# Designing a minibinder against a DUF3830 family protein

Target, a DUF3830 family protein: MTQKRIRLESGGVAAEALLLEENAPKATAALWEMLAEPIERKLISAKWSGDVGVLHPGEGPLRDVAELENPVTSIYPGAVVMRPRGSEILIGYGVGEYRWAVGVDYTTRLAKIVTNRTEFLSVVARTADQGPSTITVGRV

Starting binder: MDILDILEIILYNLEMQLNKVVKKIREKGGYTDPELVKELAIIEGKMAIVKDLQTYFAKKAMANQ

The two are predicted to dock like this:
């Protein structure tokens, strides 16, 4: 069984994240399509959500994915989550969460970091203290 | 399998339990059923402990680089 992976690179450190295709089929397929060519985005701290970095995918296939798949309220170390229509992709270097009127606010958990996790999360963590960095995202 | 992997599995299972309770709360129009509110509070308490451990071990791992 073949599972797709994406490559995350920032600050001279590269990691691979496993796409959770069974749990989030529309979101992962749209992300894979967008990554036919590698993308480069600004990676910034999302301290309002906790120990989380964020990138904005922009225009592309993720804008068509309004449905929440694999819904979670928590972001944990190595989790990759997405808000509806790809408005944000968030990477946890610790714990974060979204909360709303019922006490929760949901994201789609679409990937998890499976290689070089601690080293890459340290890079994401540095955005909180050292300001924005550049992240490159591509297919493995 | 390291401790962060184990904590991830535990949290994910708790998240699935939370989703079921939140769905029932929304179907009833909010916080109207005290047994559901109690169940929600119990699940959130368990999740809080797991998150504290995740924070501790993630920071420890990063500090050891």
């Amino acid at each position: 069984m073949t599972q797709k992976r994406i490559r995350l690179e920032s600050g001279g450190v590269a990691a691979e994240a496993l796409l959770l295709e069974e749990n989030a089929p529309k979101a992962t397929a749209a992300l894979w399509e967008m990554l036919a060519e590698p993308i480069e985005r600004k990676l910034i701290s999302a301290k309002w959500s906790g120990d989380v970095g964020v990138l904005h995918p922009g225009e592309g296939p993720l804008r068509d994915v309004a449905e929440l798949e694999n819904p979670v309220t928590s972001i944990y170390p190595g989790a990759v989550v997405m808000r509806p229509r790809g408005s944000e992709i968030l990477i946890g270097y610790g714990v974060g969460e979204y909360r709303w009127a019922v006490g929760v606010d949901y994201t789609t958990r679409l990937a998890k970091i499976v290689t070089n996790r601690t080293e890459f999360l340290s890079v994401v963590a540095r955005t909180a203290d050292q300001g924005p960095s550049t992240i490159t995202v591509g297919r493995v | 399998m390291d401790i962060l992997d184990i904590l991830e599995i535990i949290l994910y299972n708790l998240e699935m339990q939370l989703n079921k309770v939140v769905k029932k709360i929304r179907e009833k129009g909010g916080y109207t059923d005290p047994e559901l509110v109690k169940e929600l509070a119990i699940i959130e308490g368990k999740m809080a402990i797991v998150k504290d451990l995740q924070t501790y071990f993630a920071k420890k791992a990063m500090a050891n680089q």

Every structure and outcome here is a computer prediction, with no laboratory measurement behind it.

## A58T + M62L + Q65H

In the binder, A58 rests on target P77, M62 on L121 and S122, and Q65 contacts T118, E119 and S122. How does this design fare against the template, the best design so far and here the starting binder?

Prediction: It fares worse. The new residues keep the same packing partners, but H65 lacks the glutamine's hydrogen bond to the target's T118 backbone, which may contribute.

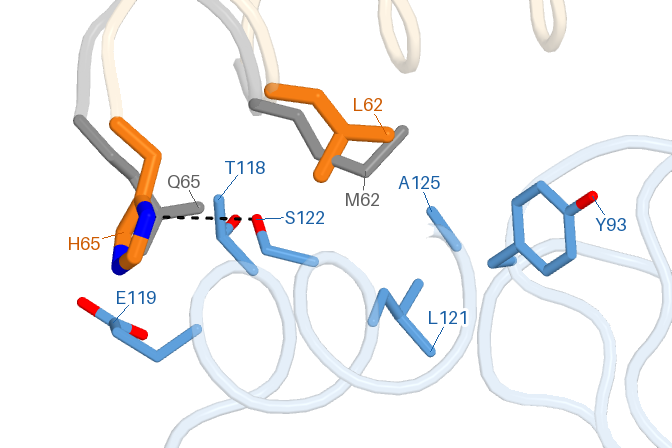
M62L and Q65H near target T118, L121 and S122, with old side chains gray, new ones orange and target residues blue. In every panel, a dashed line is a polar contact in that particular model; the description keeps to bonds found in a majority of the models.

## D5E + K59M

Binder D5 forms a salt bridge with target R117, while K59 grazes target D51. Do these substitutions strengthen the binder's hold?

Prediction: No, modelled binding gets much weaker. No reliable bound structure emerges, so contacts cannot show whether the longer acid or the lost positive charge matters.

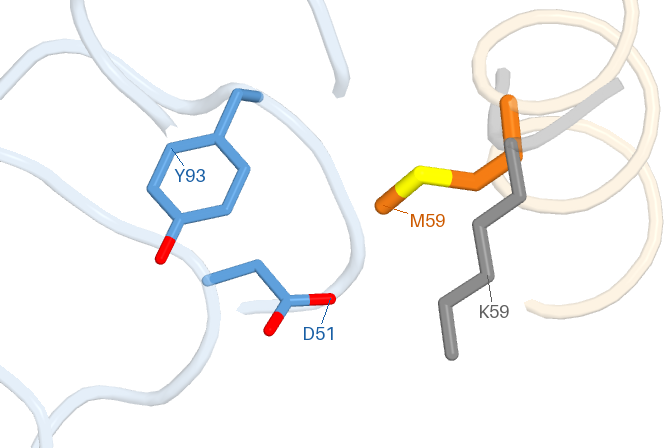
K59M beside target D51 and Y93.

## Q54M + T55S

On the binder's second helix, Q54 lies against target P77 and T55 brushes V95. True or false: this design binds less tightly than the template?

Prediction: False; it is expected to bind more tightly, and becomes the template. M54 reaches target Y76 as well as P77, and S55 settles against V95. Nonpolar methionine plausibly suits those rings better than an amide, though either substitution could be responsible.

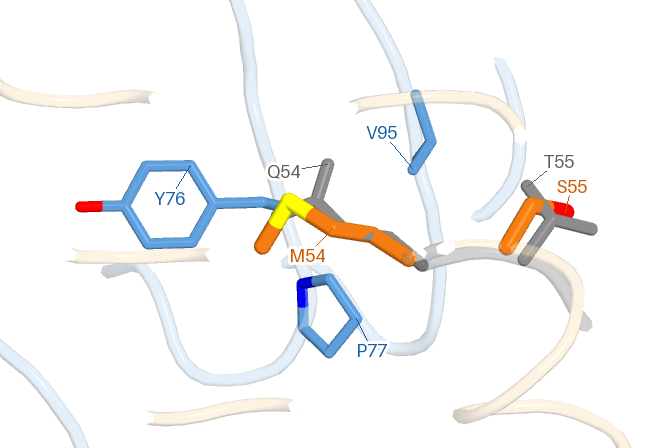
Q54M and T55S with target Y76, P77 and V95.

## E15I + N19M

On the binder's first helix, E15 hydrogen-bonds to target T73 and S74, and N19 to Y106 and the P71 backbone. Might these substitutions make a weaker binder?

Prediction: Yes, a far weaker one as computed, with no dependable placement on the target. Neither nonpolar side chain can reproduce those hydrogen bonds, a likely cause.

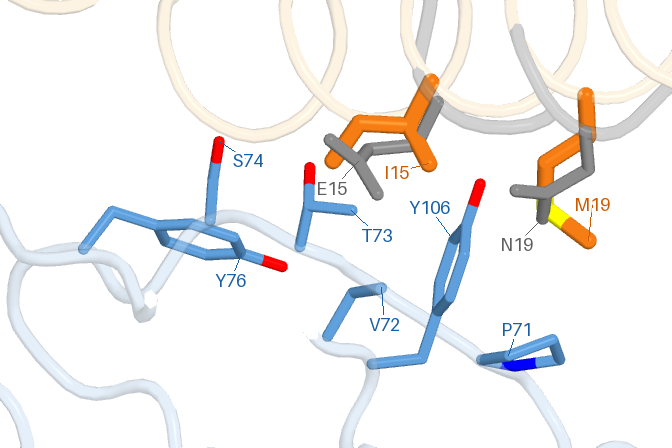
E15I and N19M near target P71, T73, S74 and Y106.

## E8D + E15D + L18F + M62I

Binder E8 pairs with target R109 and K112, E15 bonds to T73 and S74, L18 skims T73 and Y106, and M62 meets L121 and S122. Does this combination damage binding?

Prediction: It doesn't; predicted binding improves, and this becomes the template. F18 lies against target T73 and V104, and I62 adds Y93. D8 keeps the R109 bridge but loses K112, while D15 bonds to T73 and Y76. Binder Y12 also gains target Y76, and M54 gains V95. Added nonpolar contact may outweigh the lost polar links.

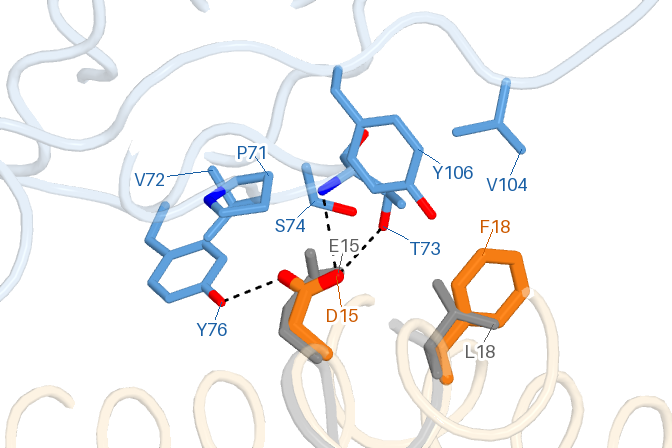
E15D and L18F among target T73, S74, Y76 and V104.

## L4R + D5V + L11V + K51Q

Binder L4 and D5 engage target R117, L11 touches Y76, and K51 hydrogen-bonds to S74 while lying along V95. Does this design gain or lose affinity?

Prediction: It loses a great deal of predicted affinity, and its position becomes uncertain. Removing an acid and adding an arginine near target R117 may turn attraction into repulsion.

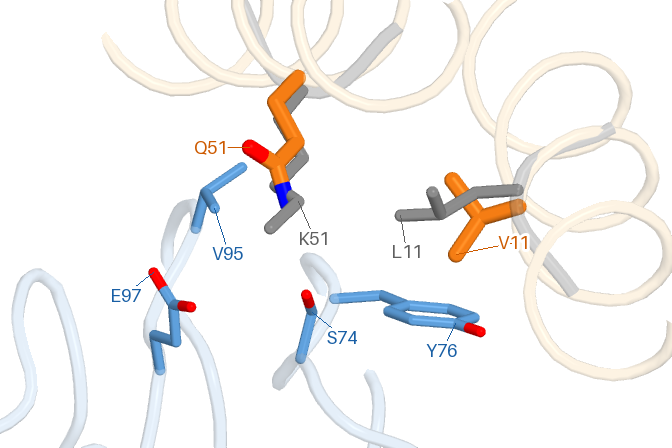
K51Q and L11V overlaid on the template's pose, near target S74, Y76, V95 and E97.

## L4E + Y12H + D15I + N19L

Binder L4 leans on target R117, while Y12 hydrogen-bonds to N70, D15 to T73 and Y76, and N19 to P71 and Y106. How does this design compare with the template?

Prediction: It fares far worse, yielding no trustworthy complex. Binder positions 15 and 19 again turn nonpolar, probably leaving the target's polar groups without partners.

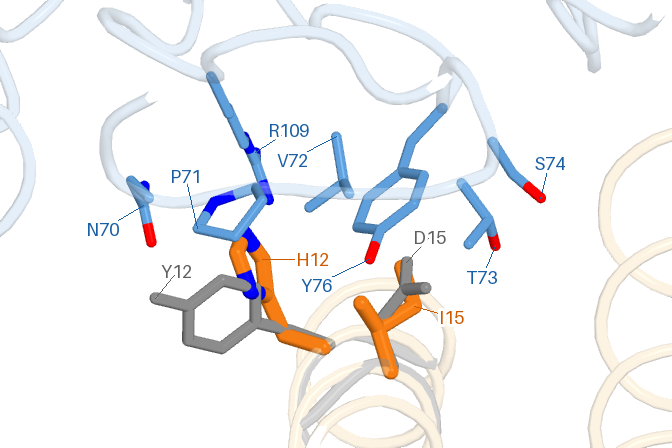
D15I and Y12H overlaid on the template's pose, near target N70, T73 and Y76.

## D8E + D15E + I62F

Binder D8 pairs with target R109, D15 bonds to T73 and Y76, and I62 sits against Y93, L121 and S122. Do larger side chains strengthen the hold?

Prediction: No, computed binding gets much weaker. Yet E8 regains target K112, E15 regains S74, and F62 adds T118. Binder Y12 slips off target Y76, and M54 off V95. Phenylalanine may fit its site poorly, but the contacts do not clearly explain the drop.

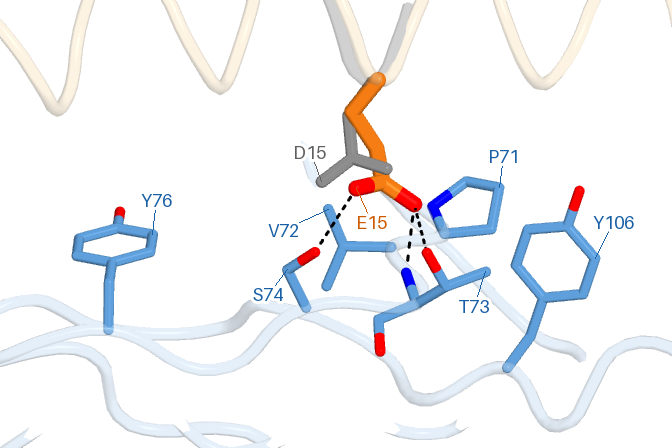
D15E beside target V72, T73, S74 and Y76.

## Y12N + K51Y + M54L + A61F

Binder Y12 hydrogen-bonds to target N70, and K51 to S74; M54 covers Y76, P77 and V95, and A61 just reaches T118. True or false: this design binds less tightly than the template?

Prediction: True, it is expected to bind far less tightly, and no convincing arrangement appears. Losing the ring at binder position 12 or crowding position 51 could disturb the fit, but neither is tested alone.

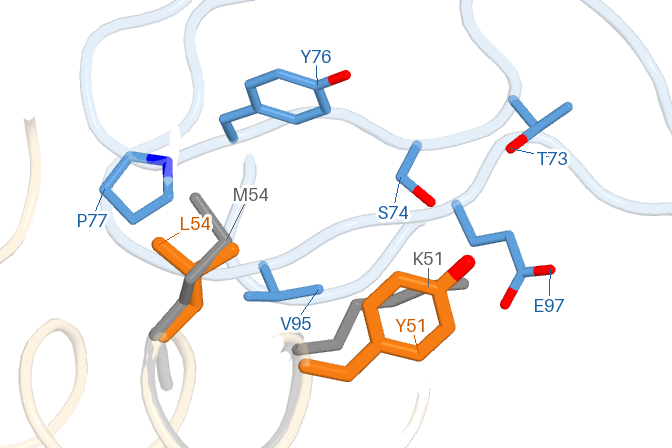
K51Y and M54L overlaid on the template's pose, near target S74, Y76, P77 and V95.

## D8M + V22T + M54L

Binder D8 contacts target Y76 and R109, V22 grazes Y106, and M54 spans Y76, P77 and V95. Might this be a weaker binder?

Prediction: Yes, much weaker as modelled, although T22 gains a hydrogen bond to target Y106. M8 touches Y76 and P77 but cannot form the R109 salt bridge, L54 misses Y76, and binder L4 leaves target R117. Those losses seem to outweigh the additions.

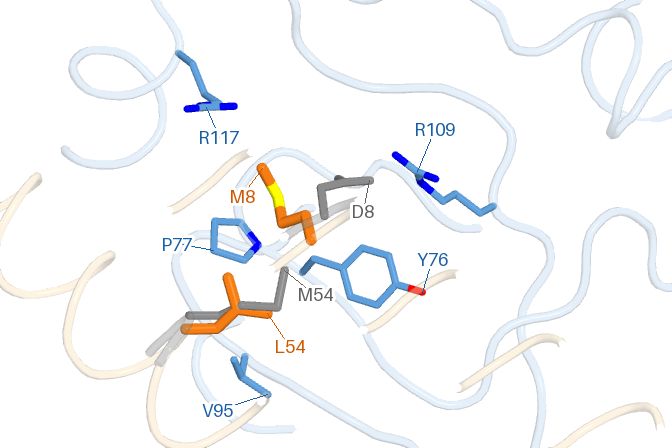
M54L and D8M with target Y76, P77, V95 and R109.

## D5K + F18R + K51Q + A61K

Binder D5 pairs with target R117, F18 meets T73 and V104, K51 bonds to S74, and A61 brushes T118. Do these substitutions damage binding?

Prediction: They do; modelled binding suffers badly, leaving the complex ill-defined. Repulsion between K5 and target R117 is one plausible cause, and placing charged R18 near nonpolar V104 is another.

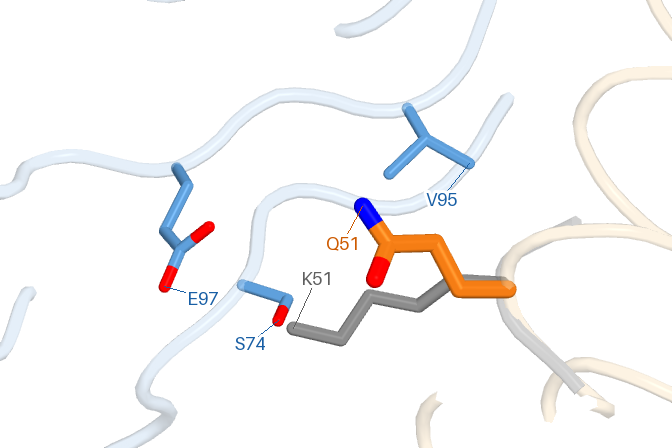
K51Q overlaid on the template's pose, near target S74, V95 and E97.

## L4W + D15Y + V22E

Binder L4 touches target R117, D15 bonds to T73 and Y76, and V22 skims Y106. Is affinity gained or lost?

Prediction: Computed affinity falls sharply, and the binder cannot be placed reliably. Tyrosine is probably too bulky to take over the aspartate's hydrogen bonds, though the other substitutions may contribute.

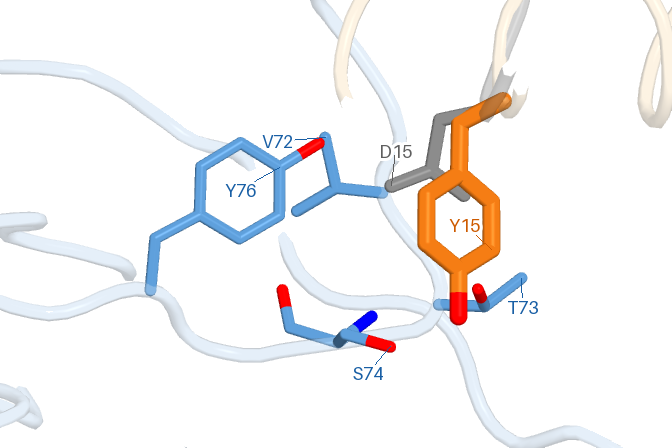
D15Y overlaid on the template's pose, near target V72, T73, S74 and Y76.

## D8L + Y12T + N19S + M54Q

Binder D8 pairs with target R109, Y12 bonds to N70, N19 bonds to P71 and Y106, and M54 covers Y76, P77 and V95. How does this design fare against the template?

Prediction: It fares far worse, with no credible bound structure. Leucine removes a charge, and the shorter threonine and serine may fall short of their partners, likely loosening several attachments together.

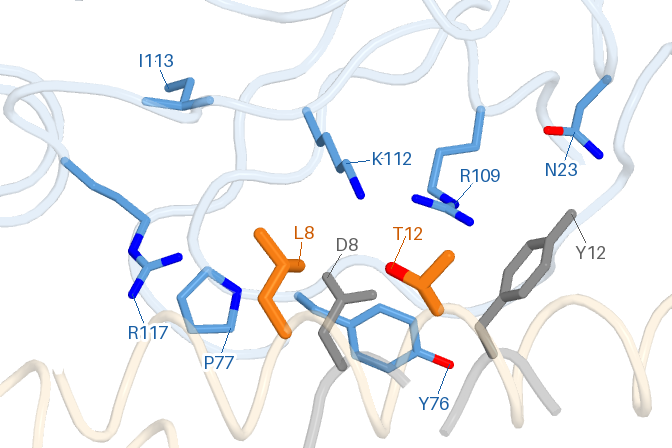
Y12T and D8L near target N23, Y76 and R109.

## I9P + L11A + D15E

Binder I9 has no consistent target contact, L11 rests on target Y76, and D15 bonds to T73 and Y76. Does this combination strengthen the hold?

Prediction: Yes, it strengthens predicted binding and becomes the template. E15 keeps those bonds and adds one to the target's S74 backbone. A11 still touches Y76, and P9 has no lasting contact. Elsewhere packing shifts: binder L4 gains target P77, K51 gains Y76 and S55 gains V95, while D8 and Y12 leave Y76 and M54 leaves V95.

Since D15E also appears in a much weaker design, context seems to matter. The small alanine or helix-bending proline may let the binder seat differently.

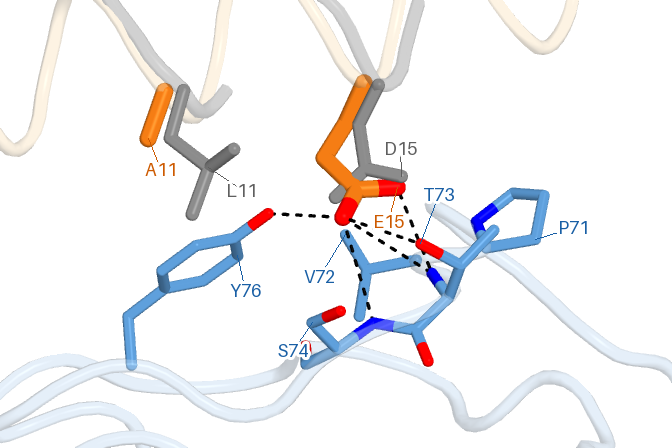
D15E and L11A with target V72, T73, S74 and Y76.

## L4E + A58S

Binder L4 lies against target P77 and R117, and A58 against P77. True or false: this design binds less tightly than the template?

Prediction: False; modelled binding is roughly equal, and the template stays. E4 forms a salt bridge with target R117, S58 bonds to the Y93 backbone, and Y12 bonds to R109. Binder D2, D5 and D8 lose their salt bridges, however, so gains and losses appear to cancel.

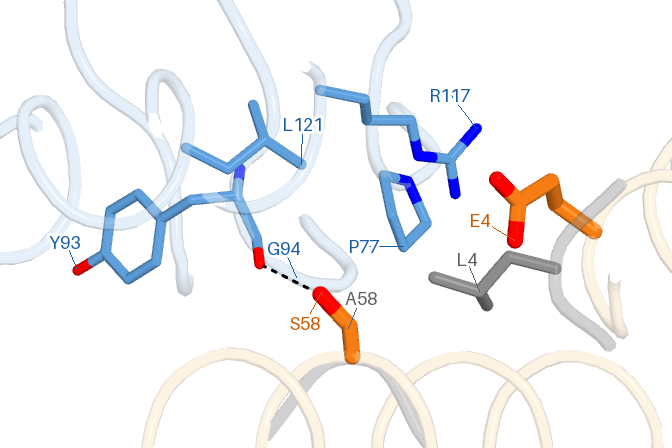
A58S and L4E near target P77, Y93 and R117.

## E15L + I62S

Binder E15 hydrogen-bonds to target T73, S74 and Y76, while I62 nestles among Y93, L121, S122 and A125. Might these substitutions make a weaker binder?

Prediction: Yes, it is expected to be far weaker, with no well-defined complex. Leucine cannot supply the glutamate's hydrogen bonds and serine offers little nonpolar surface, so both sites probably suffer.

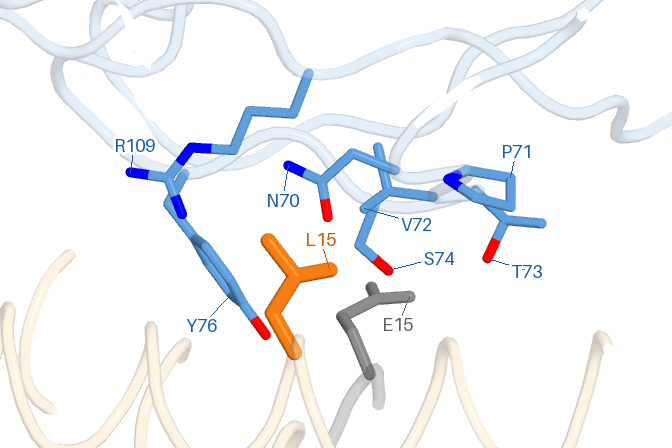
E15L beside target V72, T73, S74 and Y76.

## L4E + N19D + A61L + I62L

Binder L4 touches target P77 and R117, N19 bonds to Y106 and the P71 backbone, A61 grazes T118, and I62 sits by Y93 and L121. Does this set damage binding?

Prediction: It does; computed binding suffers severely, and the binder's placement is unresolved. L4E appears in a tolerated design, so suspicion falls elsewhere. Charged aspartate cannot donate a hydrogen bond to the target's P71 carbonyl as asparagine can, though the new leucines may also fit poorly.

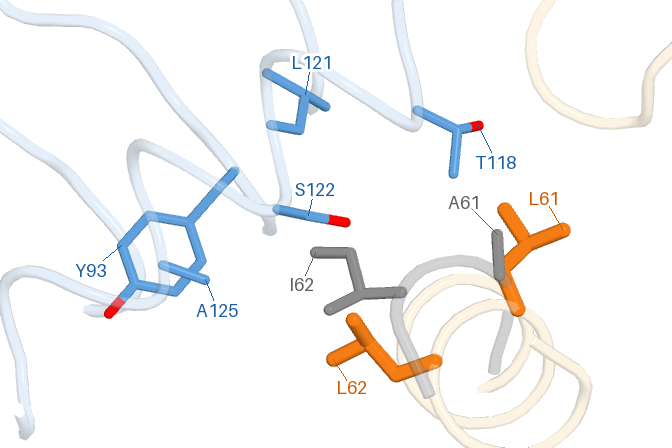
I62L and A61L overlaid on the template's pose, near target Y93, T118, L121 and A125.

## What does this target want from a binder?

The best design is the template produced by I9P + L11A + D15E, and it is predicted to bind far better than the start. Its net substitutions are E8D + I9P + L11A + L18F + Q54M + T55S + M62I, with position 15 back at glutamate.

Final binder: MDILDILDPIAYNLEMQFNKVVKKIREKGGYTDPELVKELAIIEGKMAIVKDLMSYFAKKAIANQ

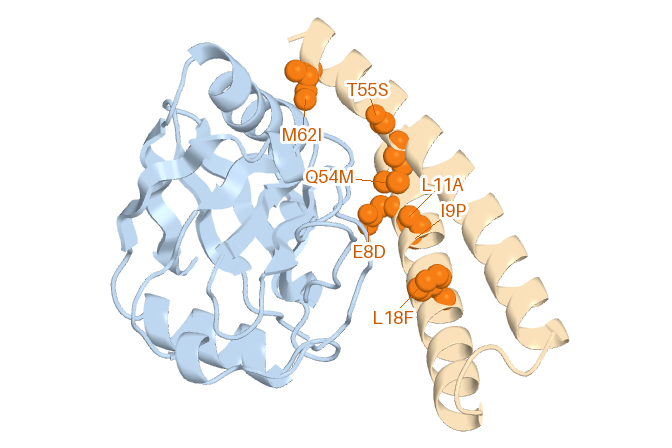
The final complex, with the target pale blue, the binder pale orange and side chains that differ from the start as orange spheres.

Because every design combines substitutions, the role of each position is an inference. On the binder's first helix, the predictions favor a polar center: an acid at 15 for target T73 and its neighbors, asparagine at 19 for P71 and Y106, and tyrosine at 12 for N70. They also favor acids at binder positions 2, 5 and 8, facing target R117 and R109. Phenylalanine at 18, against target T73, and alanine at 11, against Y76, both belong to improved designs.

On the second helix, the predictions favor lysine at 51 for target S74 and E97, followed by close packing: methionine at 54 on Y76 and P77, small residues at 55 and 58 against V95 and P77, and isoleucine at 62 among Y93, L121 and A125.

They disfavor designs with nonpolar or aromatic residues at binder position 15, replacements for Y12, N19 or K51, no acid at 8, or positive charge near target R117. Extra contacts alone do not guarantee better predicted binding, especially when existing ones are lost in exchange.